Substitutions in a nanobody directed at an archaeal HicB-like antitoxin

The target is an archaeal HicB-like antitoxin of toxin-antitoxin system domain-containing protein.

Target sequence: MKYHAVISKEKDWIVAVCPEVDVASEGKTVEEAMKNLKEAVELYLEDENLESLTIKEIQVKTLEISL

Starting nanobody, numbered sequentially along the chain: EVQLVESGGGLVQAGDSLRLSCTASGRSLRIYTVAWFRQAPGKEREFVSVINVHRGTTDYADSVRGRFSISADSAKNTVYLQMNSLKPEDTAVYYCAVGPIGDRYGRPEPESYSHWGQGTQVTVSS

This is the structural model for those sequences.
């Protein structure tokens, strides 16, 4: 079963989010963030009666806001 | 969706101890970094303590190190803050919060945390 990771690079760290289960991780590198994300998703999936989304496609679009 | 409820606040005297609880529902705290913050009147929210529930690793702000202790009971989905030797300057609303799991200790930025409880008031009289 495939899960996705959405990576955000912030100043001093990397954040990784798995949108199917709404779980997030962080690390100093993409590799660390991905390792931590895998661990957190595996912990989440150990529980009964889980909810998970099936995501077929992820797109990123820019939205310009004037405030 | 994770929901957090703090409890255990109250009015105590300087030198007293108090234990706060943060109980989560909807999701296990094992998948989060869990932190306590506090906010005194007219001040910004201040980092107090953090725990990685799964790994058991902890950290503290210098102002509370040695007096406060953070812990978790995974079976109860609850994180505790044991506050000993309380001082008037510890008076604040205490919040628990969850953020991305990781090993960065001493994360003082509230913006790093995605879900917050409603807070519990701790008042320490001199």
């Amino acid at each position: 079963m495939k899960y996705h990771a959405v990576i955000s690079k912030e100043k001093d760290w990397i954040v990784a989010v798995c949108p199917e289960v709404d779980v997030a991780s962080e690390g100093k590198t993409v590799e660390e963030a991905m390792k931590n994300l895998k661990e957190a998703v595996e912990l989440y999936l150990e529980d009964e009666n889980l909810e998970s989304l099936t995501i077929k496609e992820i797109q990123v679009k820019t939205l310009e806001i004037s405030l | 969706e994770v929901q957090l409820v703090e409890s255990g606040g109250g009015l105590v005297q300087a030198g007293d101890s108090l234990r706060l609880s943060c109980t989560a529902s909807g999701r296990s705290l094992r998948i989060y970094t869990v932190a306590w913050f506090r906010q005194a009147p007219g001040k910004e929210r201040e980092f107090v303590s953090v725990i990685n529930v799964h790994r058991g690793t902890t950290d503290y702000a210098d102002s509370v190190r040695g007096r406060f202790s953070i812990s978790a009971d995974s079976a109860k989905n609850t994180v505790y803050l044991q506050m000993n030797s309380l001082k008037p300057e510890d008076t604040a609303v205490y919040y628990c919060a969850v953020g991305p799991i990781g090993d960065r200790y001493g994360r003082p930025e509230p913006e790093s945390y995605s879900h917050w409880g409603q807070g519990t008031q701790v008042t320490v009289s001199s």

All structures and binding changes here come from computational modelling, not from measurement.

(1) The H54R/P110A mutant underperforms the starting design in silico, which remains the reference. In CDR2, H54 hydrogen-bonds to target E39 and lies against target L43, while P110 in CDR3 makes no lasting contact. Arginine might seem suited to a nearby glutamate, but the mutant cannot be placed reliably, so the cause is unresolved.

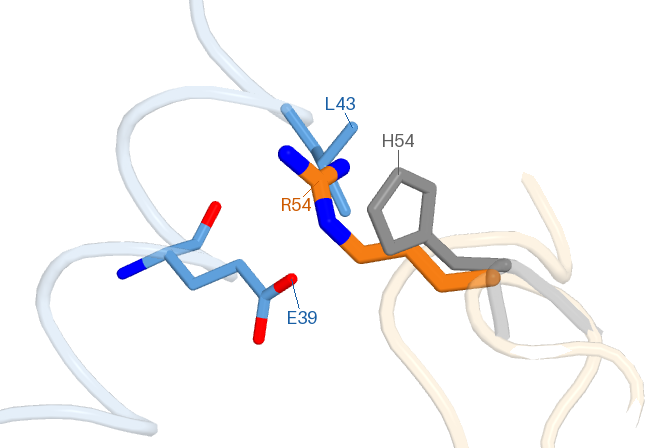
H54R overlaid on the reference pose near target E39 and L43, with the old side chain gray, the new one orange and target residues blue. These views use one predicted model apiece and draw its polar contacts as dashes; the discussion ignores those that don't recur across predictions.

(2) R55K with I101Y gives a large predicted gain and becomes the reference. In CDR2, K55 keeps the salt bridge to target E39 but loses arginine's hydrogen bond to target N36. In CDR3, Y101 retains the backbone hydrogen bonds to target strand residues A24 and E26. Where isoleucine touched target S25 and N36, tyrosine lies along helical N36, E39, A40 and L43 and hydrogen-bonds to E39. Binder H54 releases that glutamate, while R104 and R107 gain salt bridges to target E32 and E10, respectively. The ring's broader coverage plausibly explains the gain, although neither substitution is tested alone.

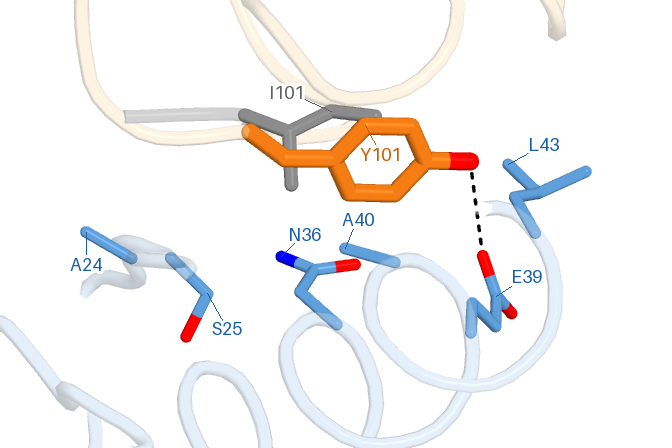
I101Y with target A24, S25, N36, E39, A40 and L43.

(3) R27E/P100V is predicted to be severely damaging. In CDR1, R27 hydrogen-bonds to the backbone of target V21 and D22 and rests against D22 and Y44. Glutamate, which cannot donate those bonds and shares the charge of D22, keeps no stable contact. V100 in CDR3 preserves proline's contacts with target A24, S25 and E26, so position 27 is the likelier cause.

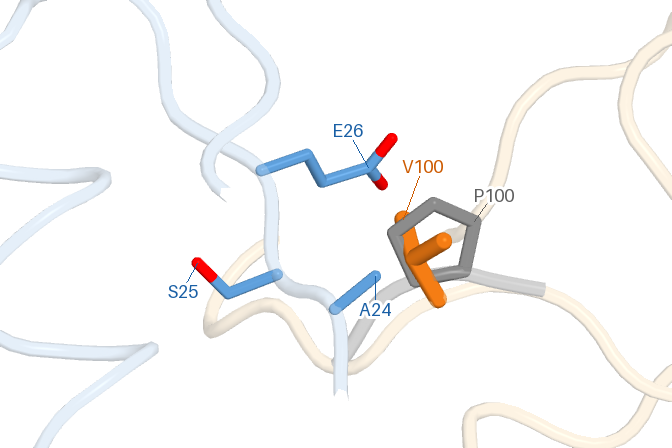
P100V beside target A24, S25 and E26.

(4) Combining R27L and H54M produces a predicted loss. Leucine has no side-chain hydrogen-bond donor and gives up the contacts of R27, whereas M54 still meets target L43. Binder K55 gains a hydrogen bond to target N36 and Y105 reaches target W13, but R104 loses its salt bridge. Again, the missing arginine at 27 probably contributes.

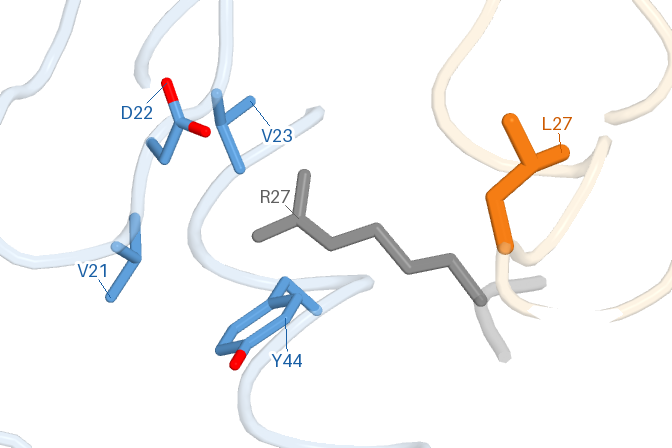
R27L near target V21, D22, V23 and Y44.

(5) The CDR1 mutant R30Y/I31L underperforms the reference by a wide margin in silico. Tyrosine cannot reproduce the salt bridge from R30 to target E46, and leucine reshapes the side chain that meets target L43 and Y44. The modelled complex is too uncertain to apportion the effect.

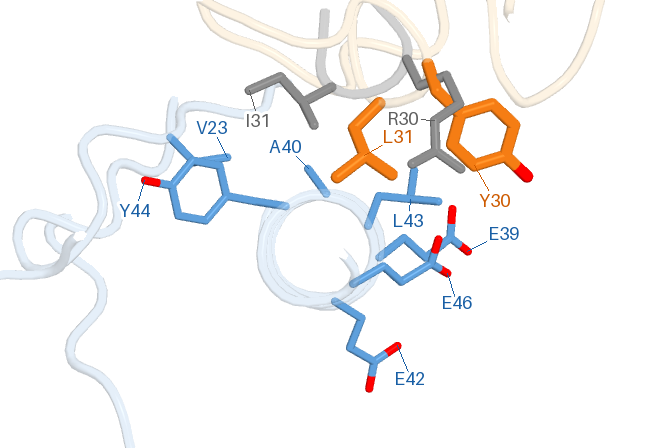
R30Y and I31L overlaid on the reference pose near target L43, Y44 and E46.

(6) Y101L/E109S, both in CDR3, brings a large predicted loss. Leucine lacks the ring and hydroxyl with which Y101 engages the target helix, while E109 only grazes target K11. Tyrosine's removal is the more obvious suspect, but no dependable binding mode emerges to confirm this.

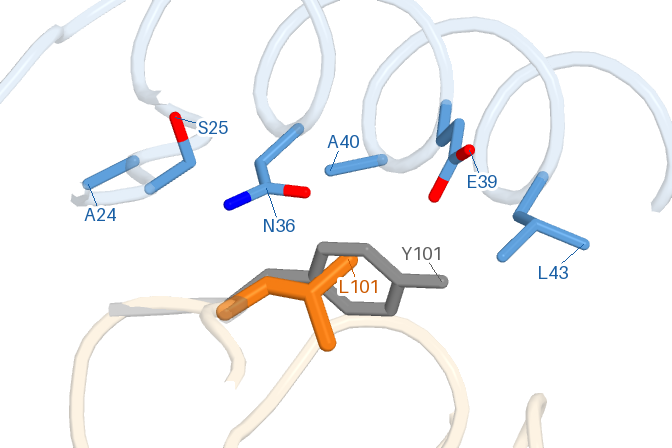
Y101L with target A24, S25, N36, E39, A40 and L43.

(7) Y101L paired with R104S is predicted to be damaging. L101 keeps the backbone hydrogen bonds to target A24 and E26, but of the helix it touches only A40, and the bond to target E39 disappears. S104 forfeits the salt bridge to target E32, while binder D103 gains a hydrogen bond to target N36. Strand pairing thus survives, suggesting that side-chain contacts account for the difference.

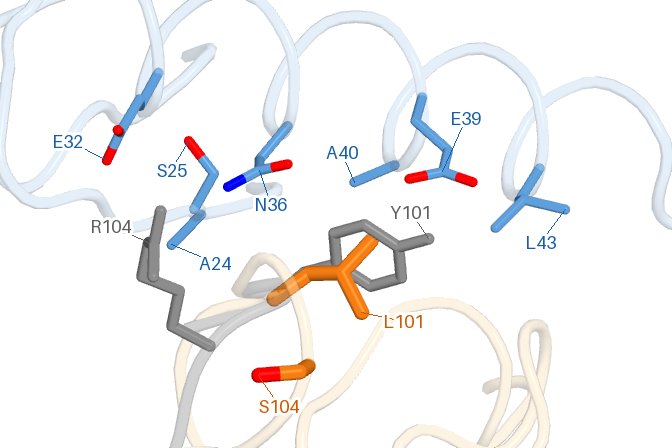
Y101L and R104S with target A24, E32, N36, E39, A40 and L43.

(8) For R27Y/G102A, the predicted loss is large. Tyrosine removes the charged group that bonds to the backbone of target V21 and D22. G102 only brushes target E26 and N36, but a methyl group could restrict CDR3 beside its strand pairing. With the placement uncertain, both explanations remain conjectural.

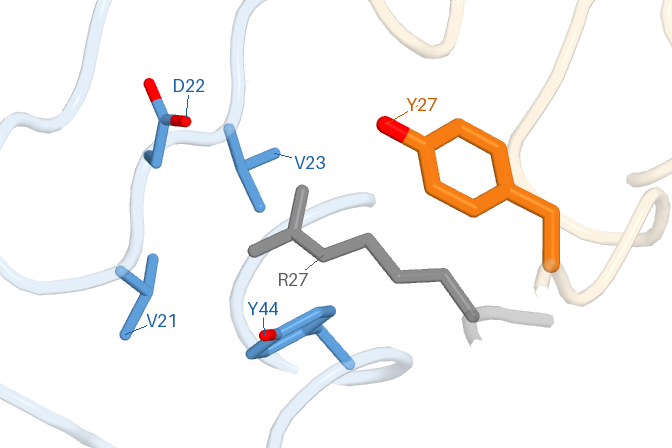
R27Y near target V21, D22, V23 and Y44.

(9) R30L/P100Y strongly underperforms in silico. L30 exchanges the salt bridge to target E46 for marginal contact with target L43. Y100 keeps proline's contacts, adds target V15 and hydrogen-bonds to target E10. However, binder R107 loses its salt bridge to E10, as does R104 to target E32. The added contacts apparently fail to offset the lost charge pairs.

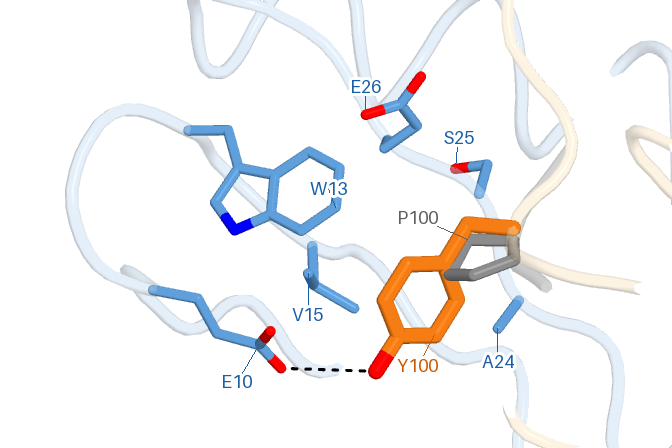
P100Y with target E10, W13, V15, A24, S25 and E26.

(10) I31Y/S114A is predicted to be advantageous and becomes the reference. Y31 retains isoleucine's contacts with target L43 and Y44, extends to V23, A40 and E48, and hydrogen-bonds to E48. Nearby, binder S28 gains hydrogen bonds with target D47 and E48, although R104 loses its salt bridge. Position 114 in CDR3 has no persistent contact before or after. The gain therefore probably comes from tyrosine, whose ring suits this nonpolar patch and whose hydroxyl suits the acidic rim, though it is not tested alone.

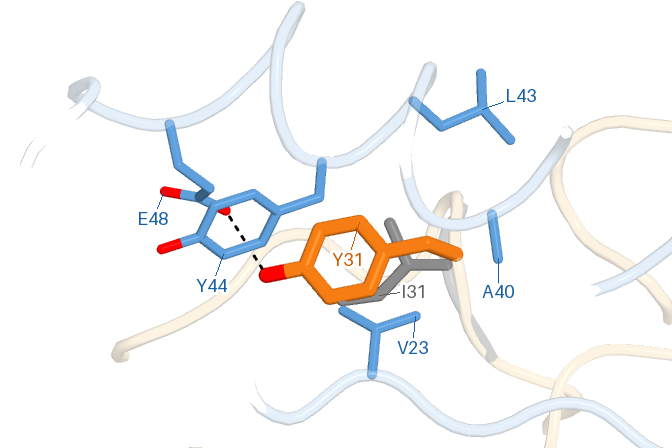
I31Y with target V23, A40, L43, Y44 and E48.

(11) P100E/Y101K incurs a large predicted loss against this reference. It introduces an acid where proline lies near target E26, and a flexible cation where tyrosine covers target A40 and L43. Both seem poor chemical matches, but the model offers no trustworthy arrangement to examine.

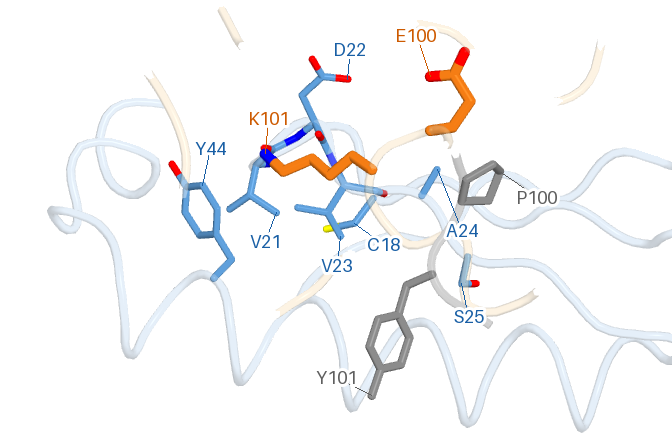
P100E and Y101K overlaid on the reference pose near target V23, A24, S25 and Y44.

(12) Y31I together with P100H is predicted to be highly damaging, and the mutant's position on the target is unclear. The reversion removes the hydroxyl that bonds to target E48. Since I31 supported a defined complex earlier, histidine in place of the compact proline against target A24, S25 and E26 probably contributes too.

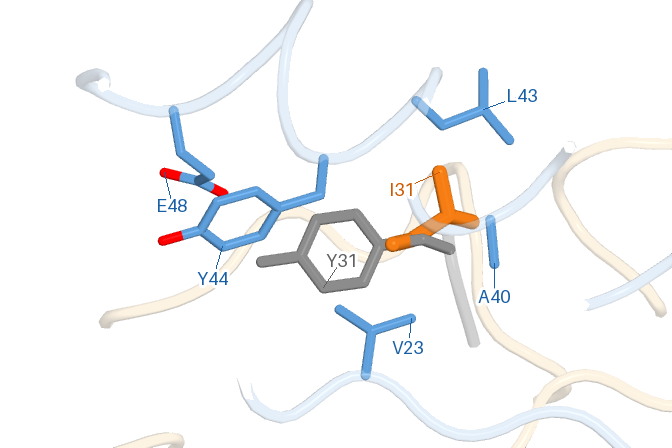
Y31I overlaid on the reference pose near target V23, A40, L43, Y44 and E48.

(13) The R27F/P100N mutant underperforms markedly in silico. Phenylalanine cannot hydrogen-bond to the backbone of target V21 and D22, and asparagine removes proline's constraint just before the paired backbone of Y101. No reliable complex is obtained to distinguish these effects.

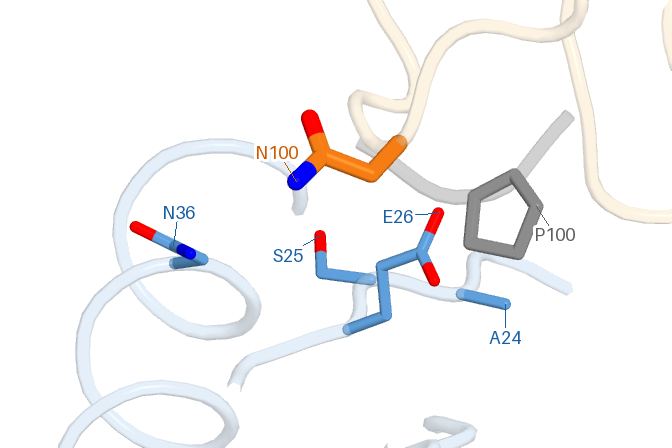
P100N near target A24, S25, E26 and N36.

(14) A large predicted loss follows P100A/Y101W. Alanine offers less surface and rigidity against the target strand. Tryptophan remains aromatic but is bulkier and lacks the hydroxyl suited to target E39. The binding geometry is undetermined, and the pair does not show whether tryptophan alone would be tolerated.

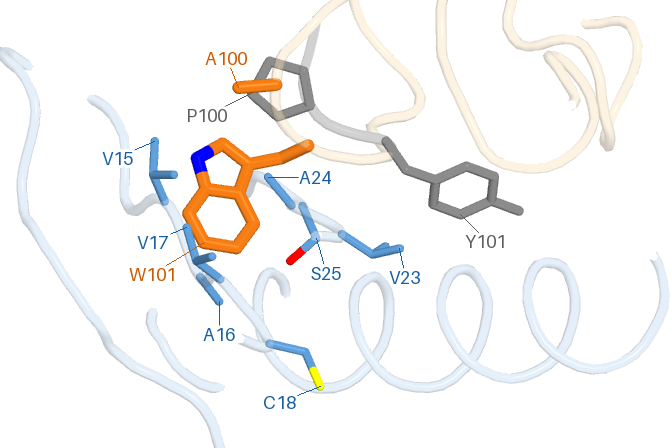
P100A and Y101W overlaid on the reference pose near target V15, V23, A24 and S25.

(15) Y31I/Y101L is predicted to be severely damaging. Both tyrosines cover target A40 and L43, with Y31 hydrogen-bonding to target E48 and Y101 to target E39. The mutant has no well-defined placement, but the result is consistent with aliphatic side chains being unable to match this combination of surface and polarity.

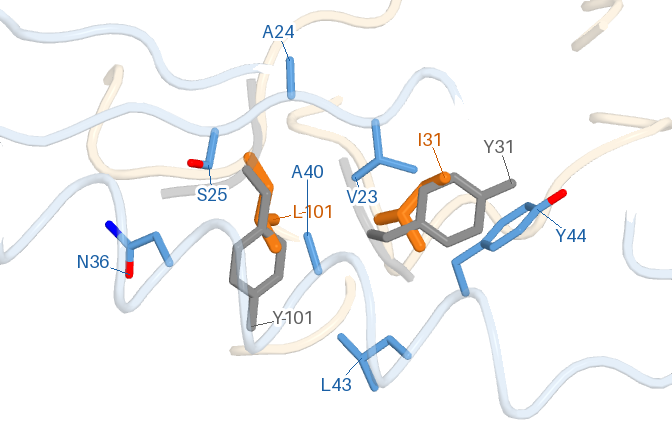
Y31I and Y101L with target V23, A24, N36, A40, L43 and Y44.

(16) Y31N/R107Y underperforms heavily in silico. Asparagine is small and polar for the patch around target V23, L43 and Y44. In CDR3, R107 forms salt bridges with target E10 and E26 and lies against W13, and tyrosine cannot supply that charge. Either change could matter, as the new contacts cannot be established.

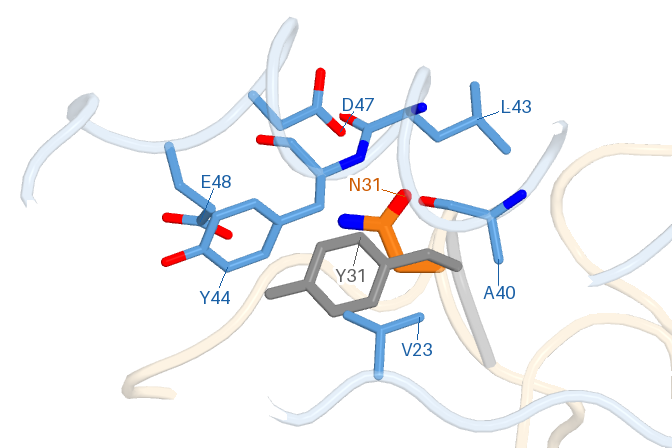
Y31N overlaid on the reference pose near target V23, A40, L43, Y44, D47 and E48.

(17) R27E with G102I yields a large predicted loss. Glutamate again replaces a hydrogen-bond donor beside acidic target D22, and isoleucine adds branched bulk where glycine sits near target E26 and N36. Repulsion and crowding are plausible, but the predicted complex is too doubtful to demonstrate either.

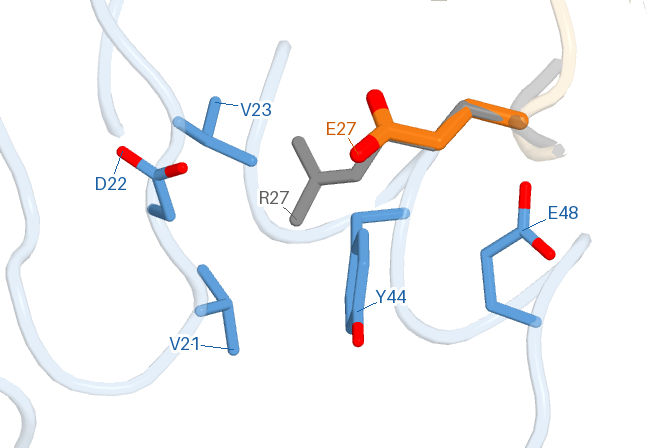
R27E overlaid on the reference pose near target V21, D22, V23, Y44 and E48.

The best design overall is mutant 10, carrying I31Y, R55K, I101Y and S114A. It far outperforms the starting design in silico, and its interface is predicted with moderate confidence.

Final sequence: EVQLVESGGGLVQAGDSLRLSCTASGRSLRYYTVAWFRQAPGKEREFVSVINVHKGTTDYADSVRGRFSISADSAKNTVYLQMNSLKPEDTAVYYCAVGPYGDRYGRPEPESYAHWGQGTQVTVSS

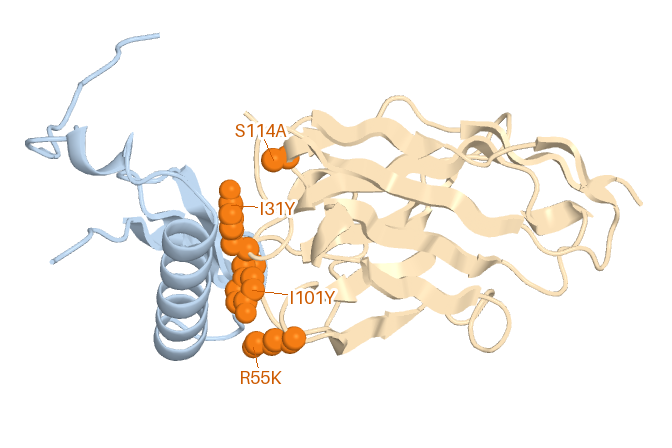
The final complex, with the target pale blue, the binder pale orange and side chains that differ from the start as orange spheres.

Against this target, the predictions favor a CDR3 backbone that pairs at position 101 with target A24 and E26, together with tyrosines at binder positions 31 and 101. Their rings cover the nonpolar surface around target A40 and L43, and their hydroxyls reach target E48 and E39. Around them, the predictions favor basic binder residues facing acidic parts of the target: R27 at the V21 and D22 backbone, R30 at E46 and D47, K55 at E39, and R107 at E10 and E26. The salt bridge from binder R104 appears dispensable. Binder K55 near target K35 and binder D103 near target E32 remain like-charge pairings of unknown cost.

The predictions argue against removing arginine at binder position 27 or 30, or putting smaller side chains in place of either tyrosine. They also support keeping binder P100 and G102, although all these preferences rest on paired substitutions rather than isolated ones.